Variants of a minibinder against a Nif11 domain-containing protein

The target was a Nif11 domain-containing protein from Bacillota.

Target sequence: MDIKAKIDEIVNKVKSDPNFADKFKNEPIKAVEDVIGVDLPDDVINNVVETVKSKVNFDGIADKLGGLGGLFGGNN

Starting binder sequence: HRLFSRRQIEIIRELIEAFRELIAEIREEAREANARDPDPELARLRDEAAAEAVANYRRLNRRLEELLREQQ

Here is the predicted structure of the unmutated complex.
Amino acid sequence: MDIKAKIDEIVNKVKSDPNFADKFKNEPIKAVEDVIGVDLPDDVINNVVETVKSKVNFDGIADKLGGLGGLFGGNN
Amino acid sequence: HRLFSRRQIEIIRELIEAFRELIAEIREEAREANARDPDPELARLRDEAAAEAVANYRRLNRRLEELLREQQ
């Protein structure tokens, strides 16, 4: 399995698909499970959730400082 | 103590490998963004954000390694 490609897919969906971003905010474990498609322990899925959050936050800061904060801290 | 299947262990190891790639990507993306916008204050903020993301990835990676160690 190409787990890196799955992480990239989730990050891109959070950034570009408002419906997926809402699902990720409200049901992050399910949102990640839907993309990965393999049964993993919740501890591991939560690790992926935090990985995605960190990447989305960094991308928002690096691309521009228009938000001046983490994208995840208050955006949907 | 939790018991993971061989397939779950394999995926966790692939995730540990993915963290090396993610760290490299964060650093490269910060470098490229700073080159496009050479304002020193913005560059410092981007570097701080990159360092924070890298630190988070290393912490998360240590957690995965700990989970694997608990299987022995």

All structures and outcomes below were computational predictions, and none was confirmed by experiment.

The first variant carried Arg46→Phe + Ala50→Phe in the binder's second helix, where Arg46 had touched target Ala62 and Ala50 target Phe58. The predicted verdict was an equivalent binder, so the starting design remained the parent sequence. In a shifted pose, Phe46 lay against target Phe58 and Ile61, while Phe50 found no steady partner.

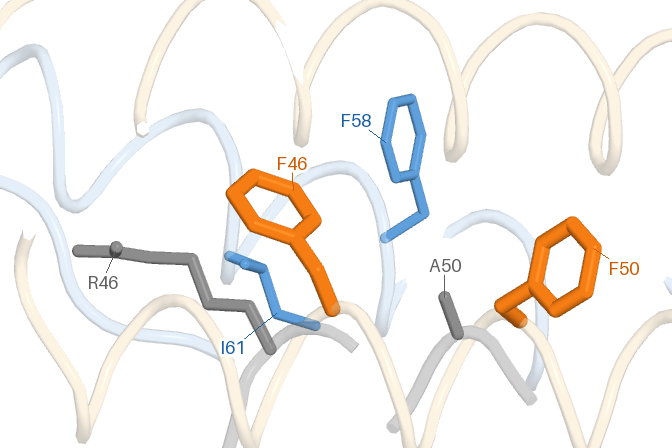
Arg46→Phe + Ala50→Phe, with the old binder laid onto the new pose, old side chains gray, new ones orange, and target Phe58 and Ile61 blue. Throughout, dashed lines are the polar contacts of just the one model drawn; some don't hold up in repeat predictions, and the text doesn't count them.

Leu15→Trp + Ala50→Ile replaced a first-helix leucine touching target Ile3 and Val48, and the alanine beside target Phe58. The result was a large decline in predicted binding. Trp15 also reached target Ile7 and Ile36, Ile50 only grazed Phe58, and the binder moved. Tryptophan may have been too bulky, although neither mutation was tested alone.

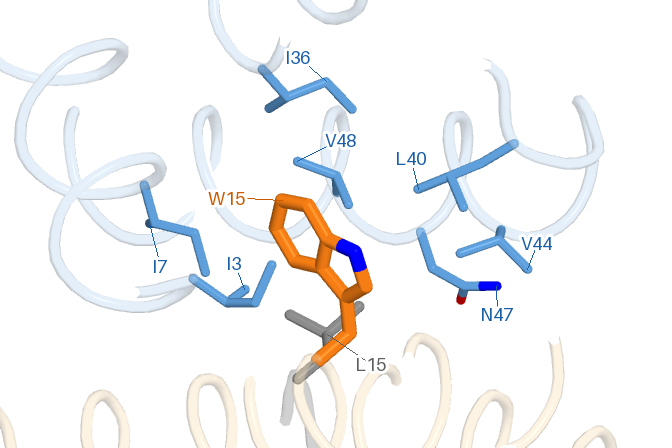
Leu15→Trp among target residues including Ile3, Ile7, Ile36 and Val48.

Ile26→Thr + Ala49→Ile changed two residues flanking target Phe58, the first also touching target Lys55 and the second target Ile61. This variant was expected to roughly equal the parent sequence. Thr26 kept only Phe58, and Ile49 kept alanine's partners, suggesting some tolerance for size around the ring.

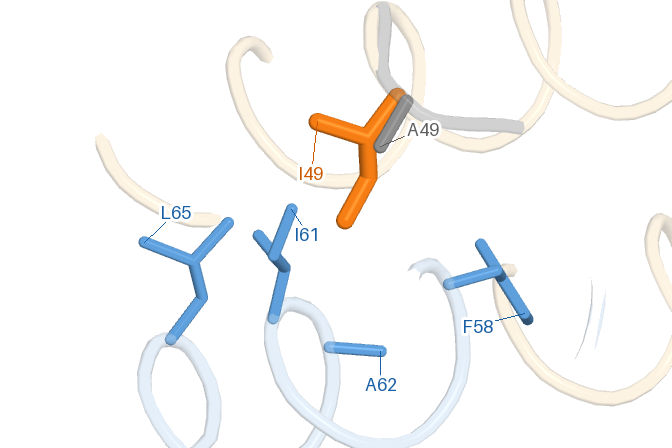
Ala49→Ile beside target Phe58, Ile61, Ala62 and Leu65.

Leu22→Glu + Leu64→Ser removed one leucine resting on target Lys4 and Ile7 and another on target Asn47. The variant was predicted to bind far less tightly. Glu22 formed salt bridges with target Lys4 and Lys55 but sat near target Asp8, and Ser64 hydrogen-bonded to Asn47. The new polar contacts apparently could not offset lost hydrophobic packing and possible charge repulsion.

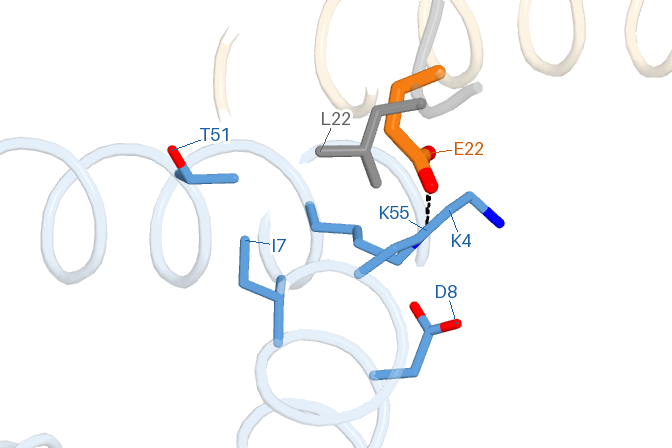
Leu22→Glu with target Lys4, Ile7, Asp8, Thr51 and Lys55.

Ile26→Asp put a charge where the first helix had leaned on target Lys55 and Phe58. The computed verdict was a comparable binder, and the mutation was not kept. Asp26 made a salt bridge with Lys55 and still touched Phe58, but repulsion from target Asp59 may have cancelled the benefit.

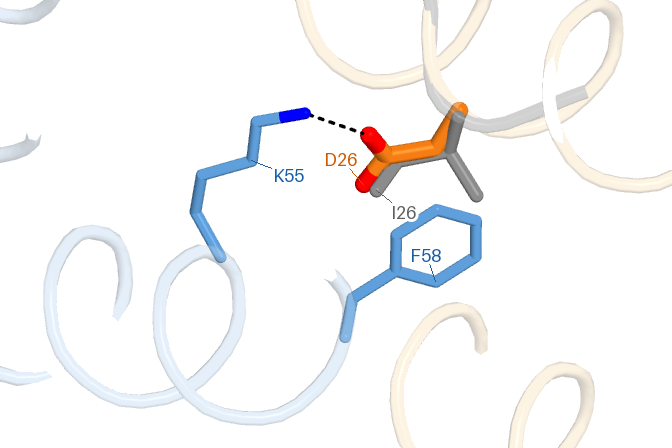
Ile26→Asp beside target Lys55 and Phe58.

Ala53→Lys lengthened a second-helix residue that had scarcely reached target Phe58. It brought no real shift in predicted binding. Lys53 lay against the ring, presumably through its hydrocarbon stem, and the pose changed, with gains and losses elsewhere that perhaps balanced.

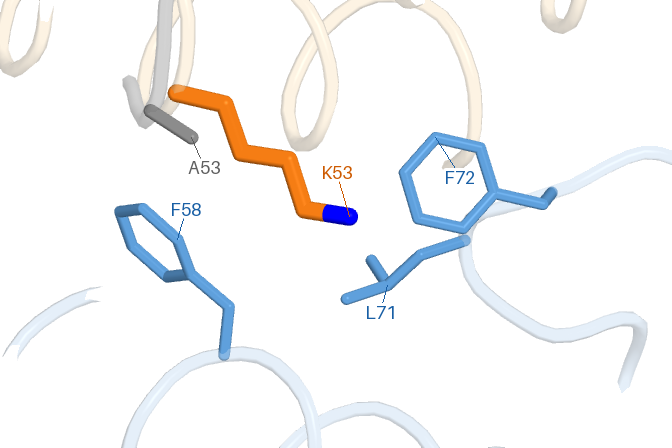
Ala53→Lys with target Phe58, Leu71 and Phe72.

Phe4→Tyr + Leu22→Phe altered a loop residue on target Pro41 and the leucine on target Lys4 and Ile7. Given both, the variant was expected to match the parent sequence. Tyr4 stayed on Pro41, while Phe22 added target Thr51 and Lys55 to leucine's partners. Both replacements probably preserved the existing nonpolar packing.

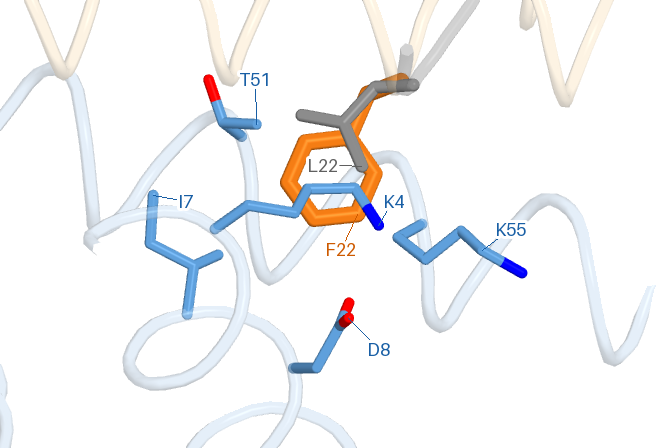
Leu22→Phe with target Lys4, Ile7, Asp8, Thr51 and Lys55.

Leu15→Arg + Arg46→Ser replaced the leucine against target Ile3 and Val48 and the arginine against target Ala62. The variant was predicted to bind much more weakly. No reliable pose emerged, so its contacts were unknown. Placing a charge in a hydrophobic patch was a plausible cause, though Ser46 could not be excluded.

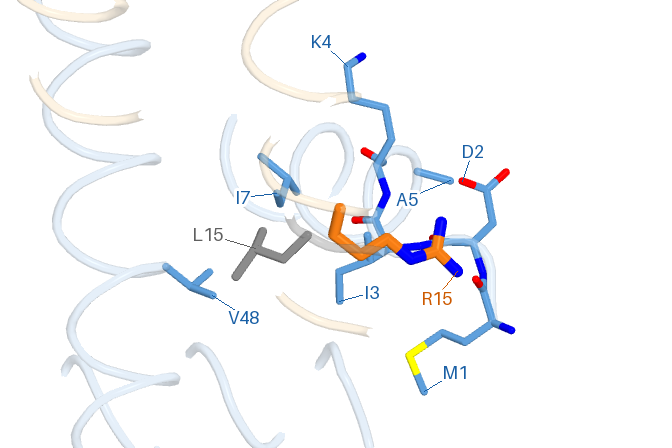
Leu15→Arg laid onto the parent's pose, near target residues including Ile3, Ile7 and Val48.

Arg2→Lys + Arg46→Val changed a loop residue with no lasting target contact and the arginine on target Ala62. The modelled verdict was an equivalent binder. Lys2 remained free and Val46 touched target Leu65, suggesting that neither arginine was essential.

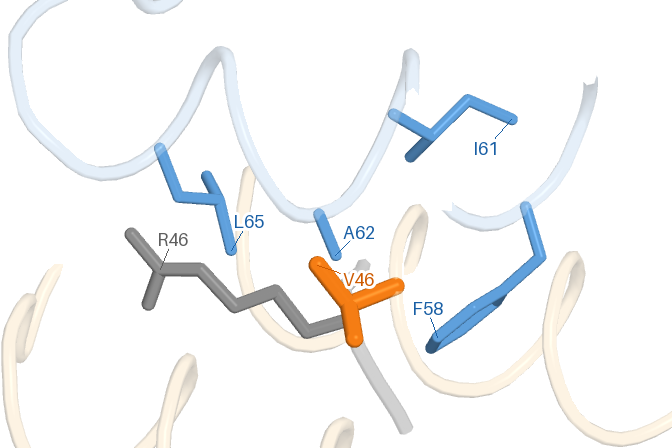
Arg46→Val near target Phe58, Ile61, Ala62 and Leu65.

Ile26→Asp + Ala30→Leu altered successive turns of the first helix, both touching target Phe58, with Ile26 also on target Lys55. Predicted binding improved, and this variant became the parent sequence. Asp26 again paired with Lys55 and touched Phe58 near target Asp59, while Leu30 merely brushed the ring. Since Asp26 alone had been neutral, Leu30 seemed to matter here, but the contacts did not show how.

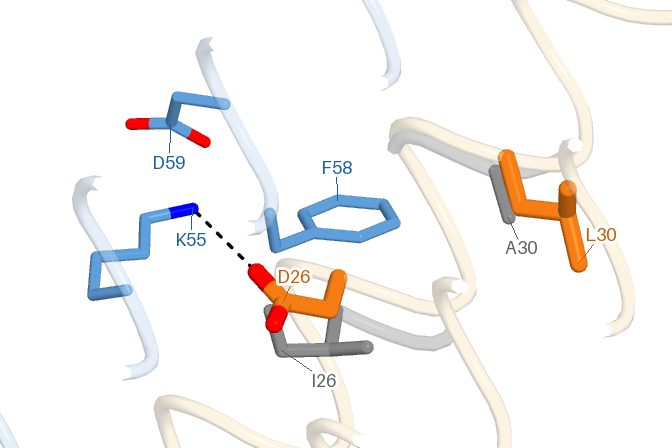
Ile26→Asp + Ala30→Leu beside target Lys55, Phe58 and Asp59.

Phe19→Asn removed a first-helix ring that now lay against target Ile7, Asn47 and Thr51. The variant was expected to surpass the parent sequence, and it was carried forward. Asn19 hydrogen-bonded to Thr51, and binder Glu14 gained a hydrogen bond to the backbone of target Ile3. A small amide probably suited the threonine hydroxyl better than a large nonpolar ring did.

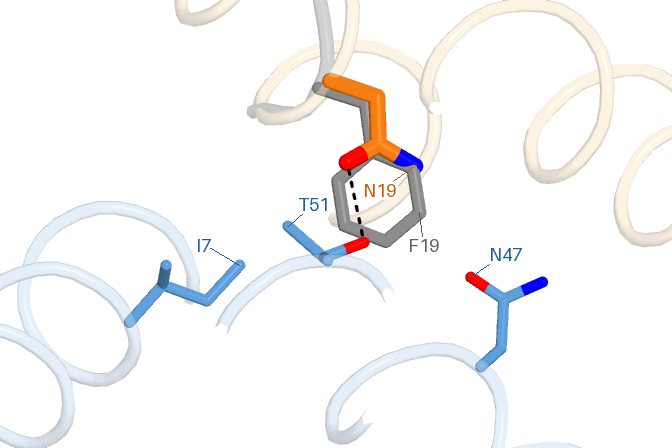
Phe19→Asn with target Ile7, Asn47 and Thr51.

Glu28→Arg reversed a first-helix charge that had no stable partner on the target. The variant was predicted to bind about as well as the parent sequence and was set aside. Arg28 made no steady contact either, which likely explained the indifference.

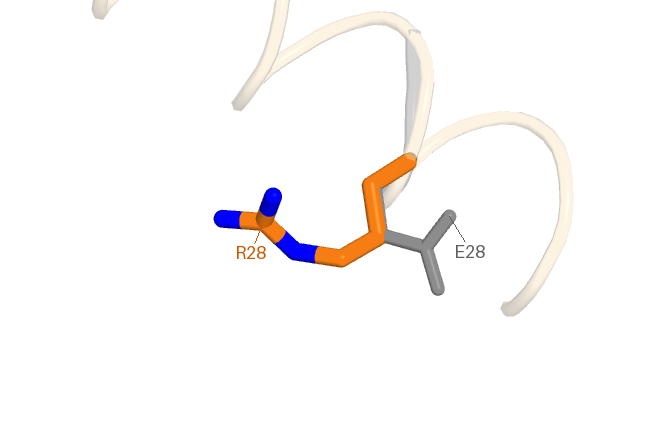
Glu28→Arg, with no target residue near enough to draw.

Ile12→Thr + Leu30→Ala replaced an isoleucine on target Val44 and the leucine skimming target Phe58. The predicted verdict was an improved binder, which became the parent sequence. Thr12 and Ala30 hardly touched those partners, but binder Phe4, Gln8 and Ala49 gained contacts with target Val44, Pro41 and Phe58, respectively. Smaller side chains may have let the helices settle, though neither mutation could be credited alone.

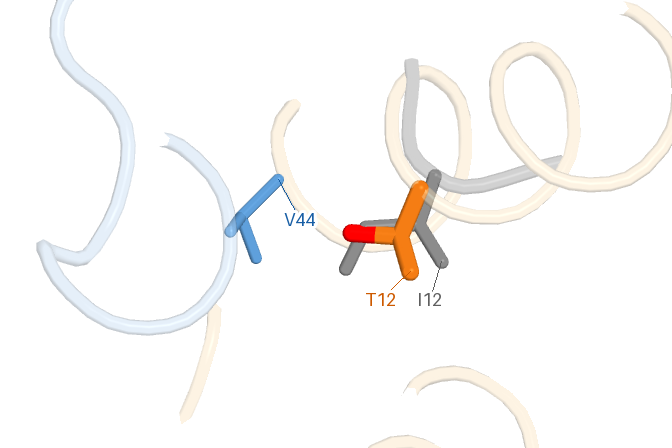
Ile12→Thr beside target Val44.

Gln8→Asn + Asp26→Phe shortened a glutamine that touched target Pro41 and hydrogen-bonded to the backbone of target Asp39, and replaced the aspartate paired with target Lys55. Predicted binding fell steeply. In an altered pose, Asn8 only brushed target Pro41 and Val44, while Phe26 lay on target Ser54, Lys55 and Phe58. Losing both polar links probably outweighed the added packing.

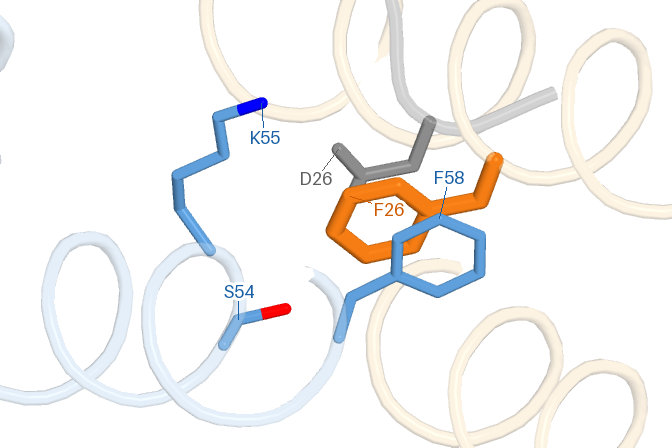
Asp26→Phe with target Ser54, Lys55 and Phe58.

Gln8→Lys + Arg46→Trp changed the glutamine bonded to target Asp39 and the arginine now resting on target Leu65. The variant was expected to fall far short of the parent sequence. Lys8 touched target Pro41 and Val44 without the hydrogen bond, Trp46 met target Phe58, Ile61 and Ala62, and the pose moved. Position 46 had earlier tolerated phenylalanine and valine, which cast suspicion on Lys8 without clearing the larger tryptophan.

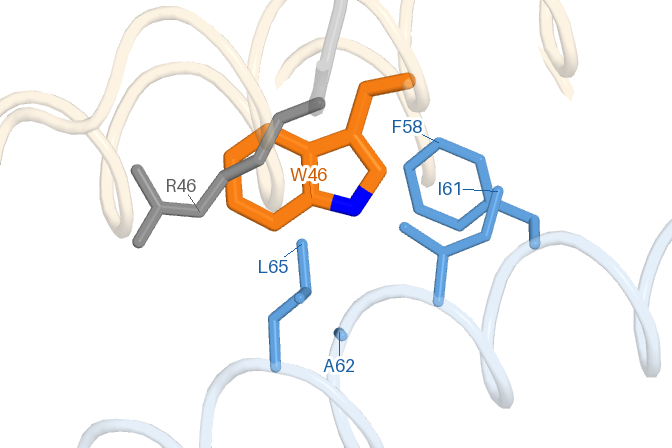
Arg46→Trp near target Phe58, Ile61, Ala62 and Leu65.

Leu60→Ile reshaped a second-helix residue lying on target Asn47, Glu50 and Thr51. The variant was predicted to bind about as tightly as the parent sequence and was not kept. Ile60 lost a backbone hydrogen bond to Asn47 but retained the same neighbours, so similar hydrophobic bulk apparently sufficed.

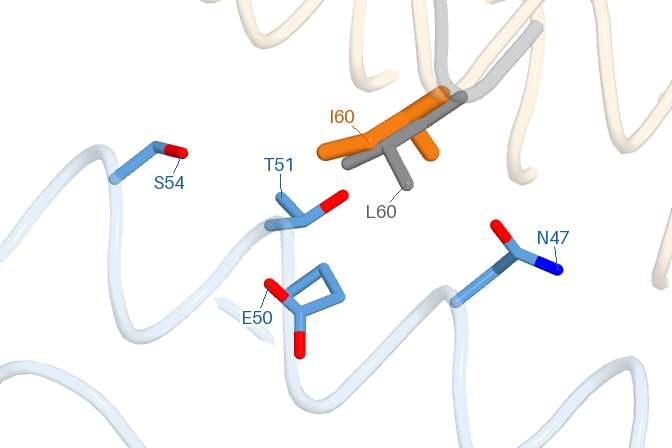
Leu60→Ile with target Asn47, Glu50, Thr51 and Ser54.

Tyr57→Glu + Leu64→Thr replaced a tyrosine against target Thr51 and Ser54 and the leucine against target Asn47. The computed verdict was a severely impaired binder. Glu57 scarcely reached Ser54, Thr64 hydrogen-bonded to Asn47, and binder Asn19 lost its bond to Thr51. Reduced packing along the second helix was a likely cause, though the mutations were not separated.

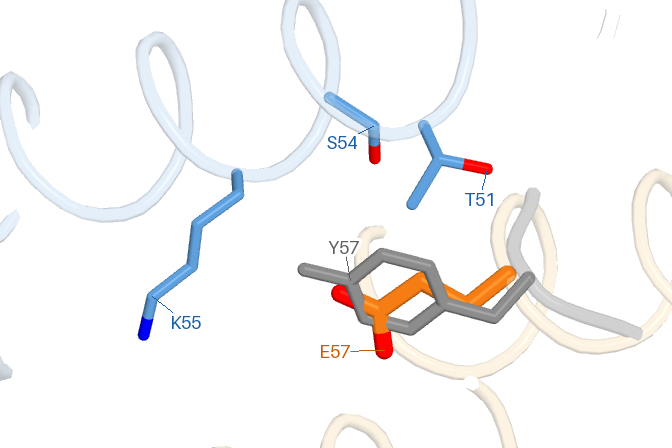
Tyr57→Glu beside target Thr51, Ser54 and Lys55.

Asp26→Val changed only the aspartate that paired with target Lys55 and touched target Phe58. It produced a large drop in predicted binding. Val26 kept Phe58 alone, the pose shifted, and binder Gln8 lost its bond to target Asp39. The salt bridge thus appeared to help position this parent, even though aspartate had offered no advantage over isoleucine in the starting design.

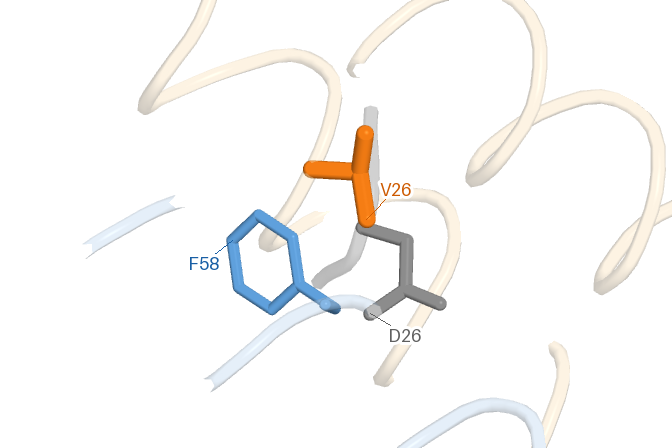
Asp26→Val beside target Phe58, with the old binder laid onto the new pose.

Ile11→Trp + Asp26→Ile enlarged a first-helix residue on target Leu40 and replaced the aspartate paired with target Lys55. Given these mutations, the variant was expected to trail the parent sequence by a wide margin. Trp11 spread over target Met1, Ile3, Leu40, Pro41 and Val44, Ile26 touched only target Phe58, and the binder moved. As with valine, losing the salt bridge might have been enough, leaving tryptophan's effect uncertain.

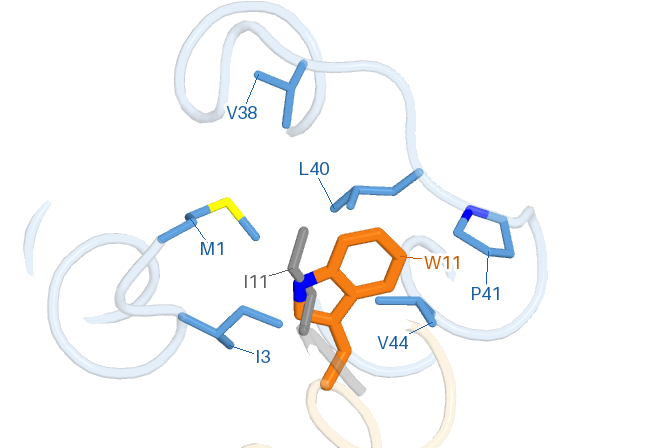
Ile11→Trp among target Met1, Ile3, Val38, Leu40, Pro41 and Val44.

The best design overall carried Ile12→Thr + Phe19→Asn + Ile26→Asp, with position 30 back at alanine. Its interface was modelled with confidence, and it was predicted to bind far better than the starting design.

Final binder sequence: HRLFSRRQIEITRELIEANRELIAEDREEAREANARDPDPELARLRDEAAAEAVANYRRLNRRLEELLREQQ

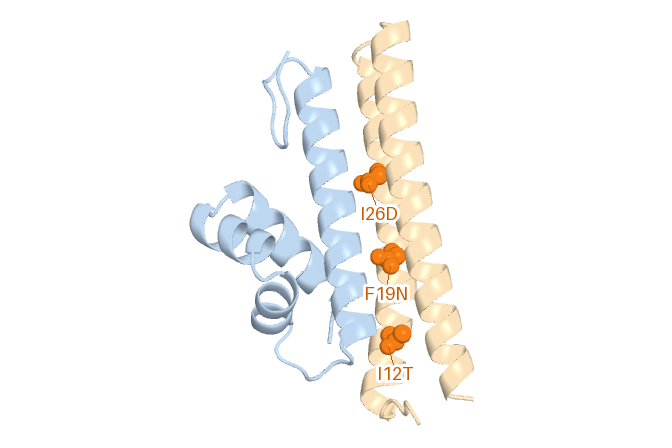
The final complex, with the target pale blue, the binder pale orange, and side chains that differ from the start as orange spheres.

Along the binder's first helix, the predictions favored well-placed polar residues: Asp26 pairing with target Lys55, Asn19 hydrogen-bonding to target Thr51 and, less certainly, Gln8 reaching the backbone of target Asp39. They also favored the smaller Thr12 and Ala30 as a pair. Hydrophobic or aromatic side chains carried much of the remaining interface, with binder Leu15 on target Val48, Leu22 on target Lys4 and Lys55, and Tyr57, Leu60 and Leu64 along the target helix from Asn47 to Ser54. Binder positions 2, 28, 49 and 53 tolerated the changes tried.

The predictions disfavored a hydrophobic residue at binder position 26 once the other gains were in place. On the evidence of paired mutations only, they also argued against replacing Gln8, against tryptophan or arginine at 15, against glutamate at 22 or 57, and against a small polar residue at 64.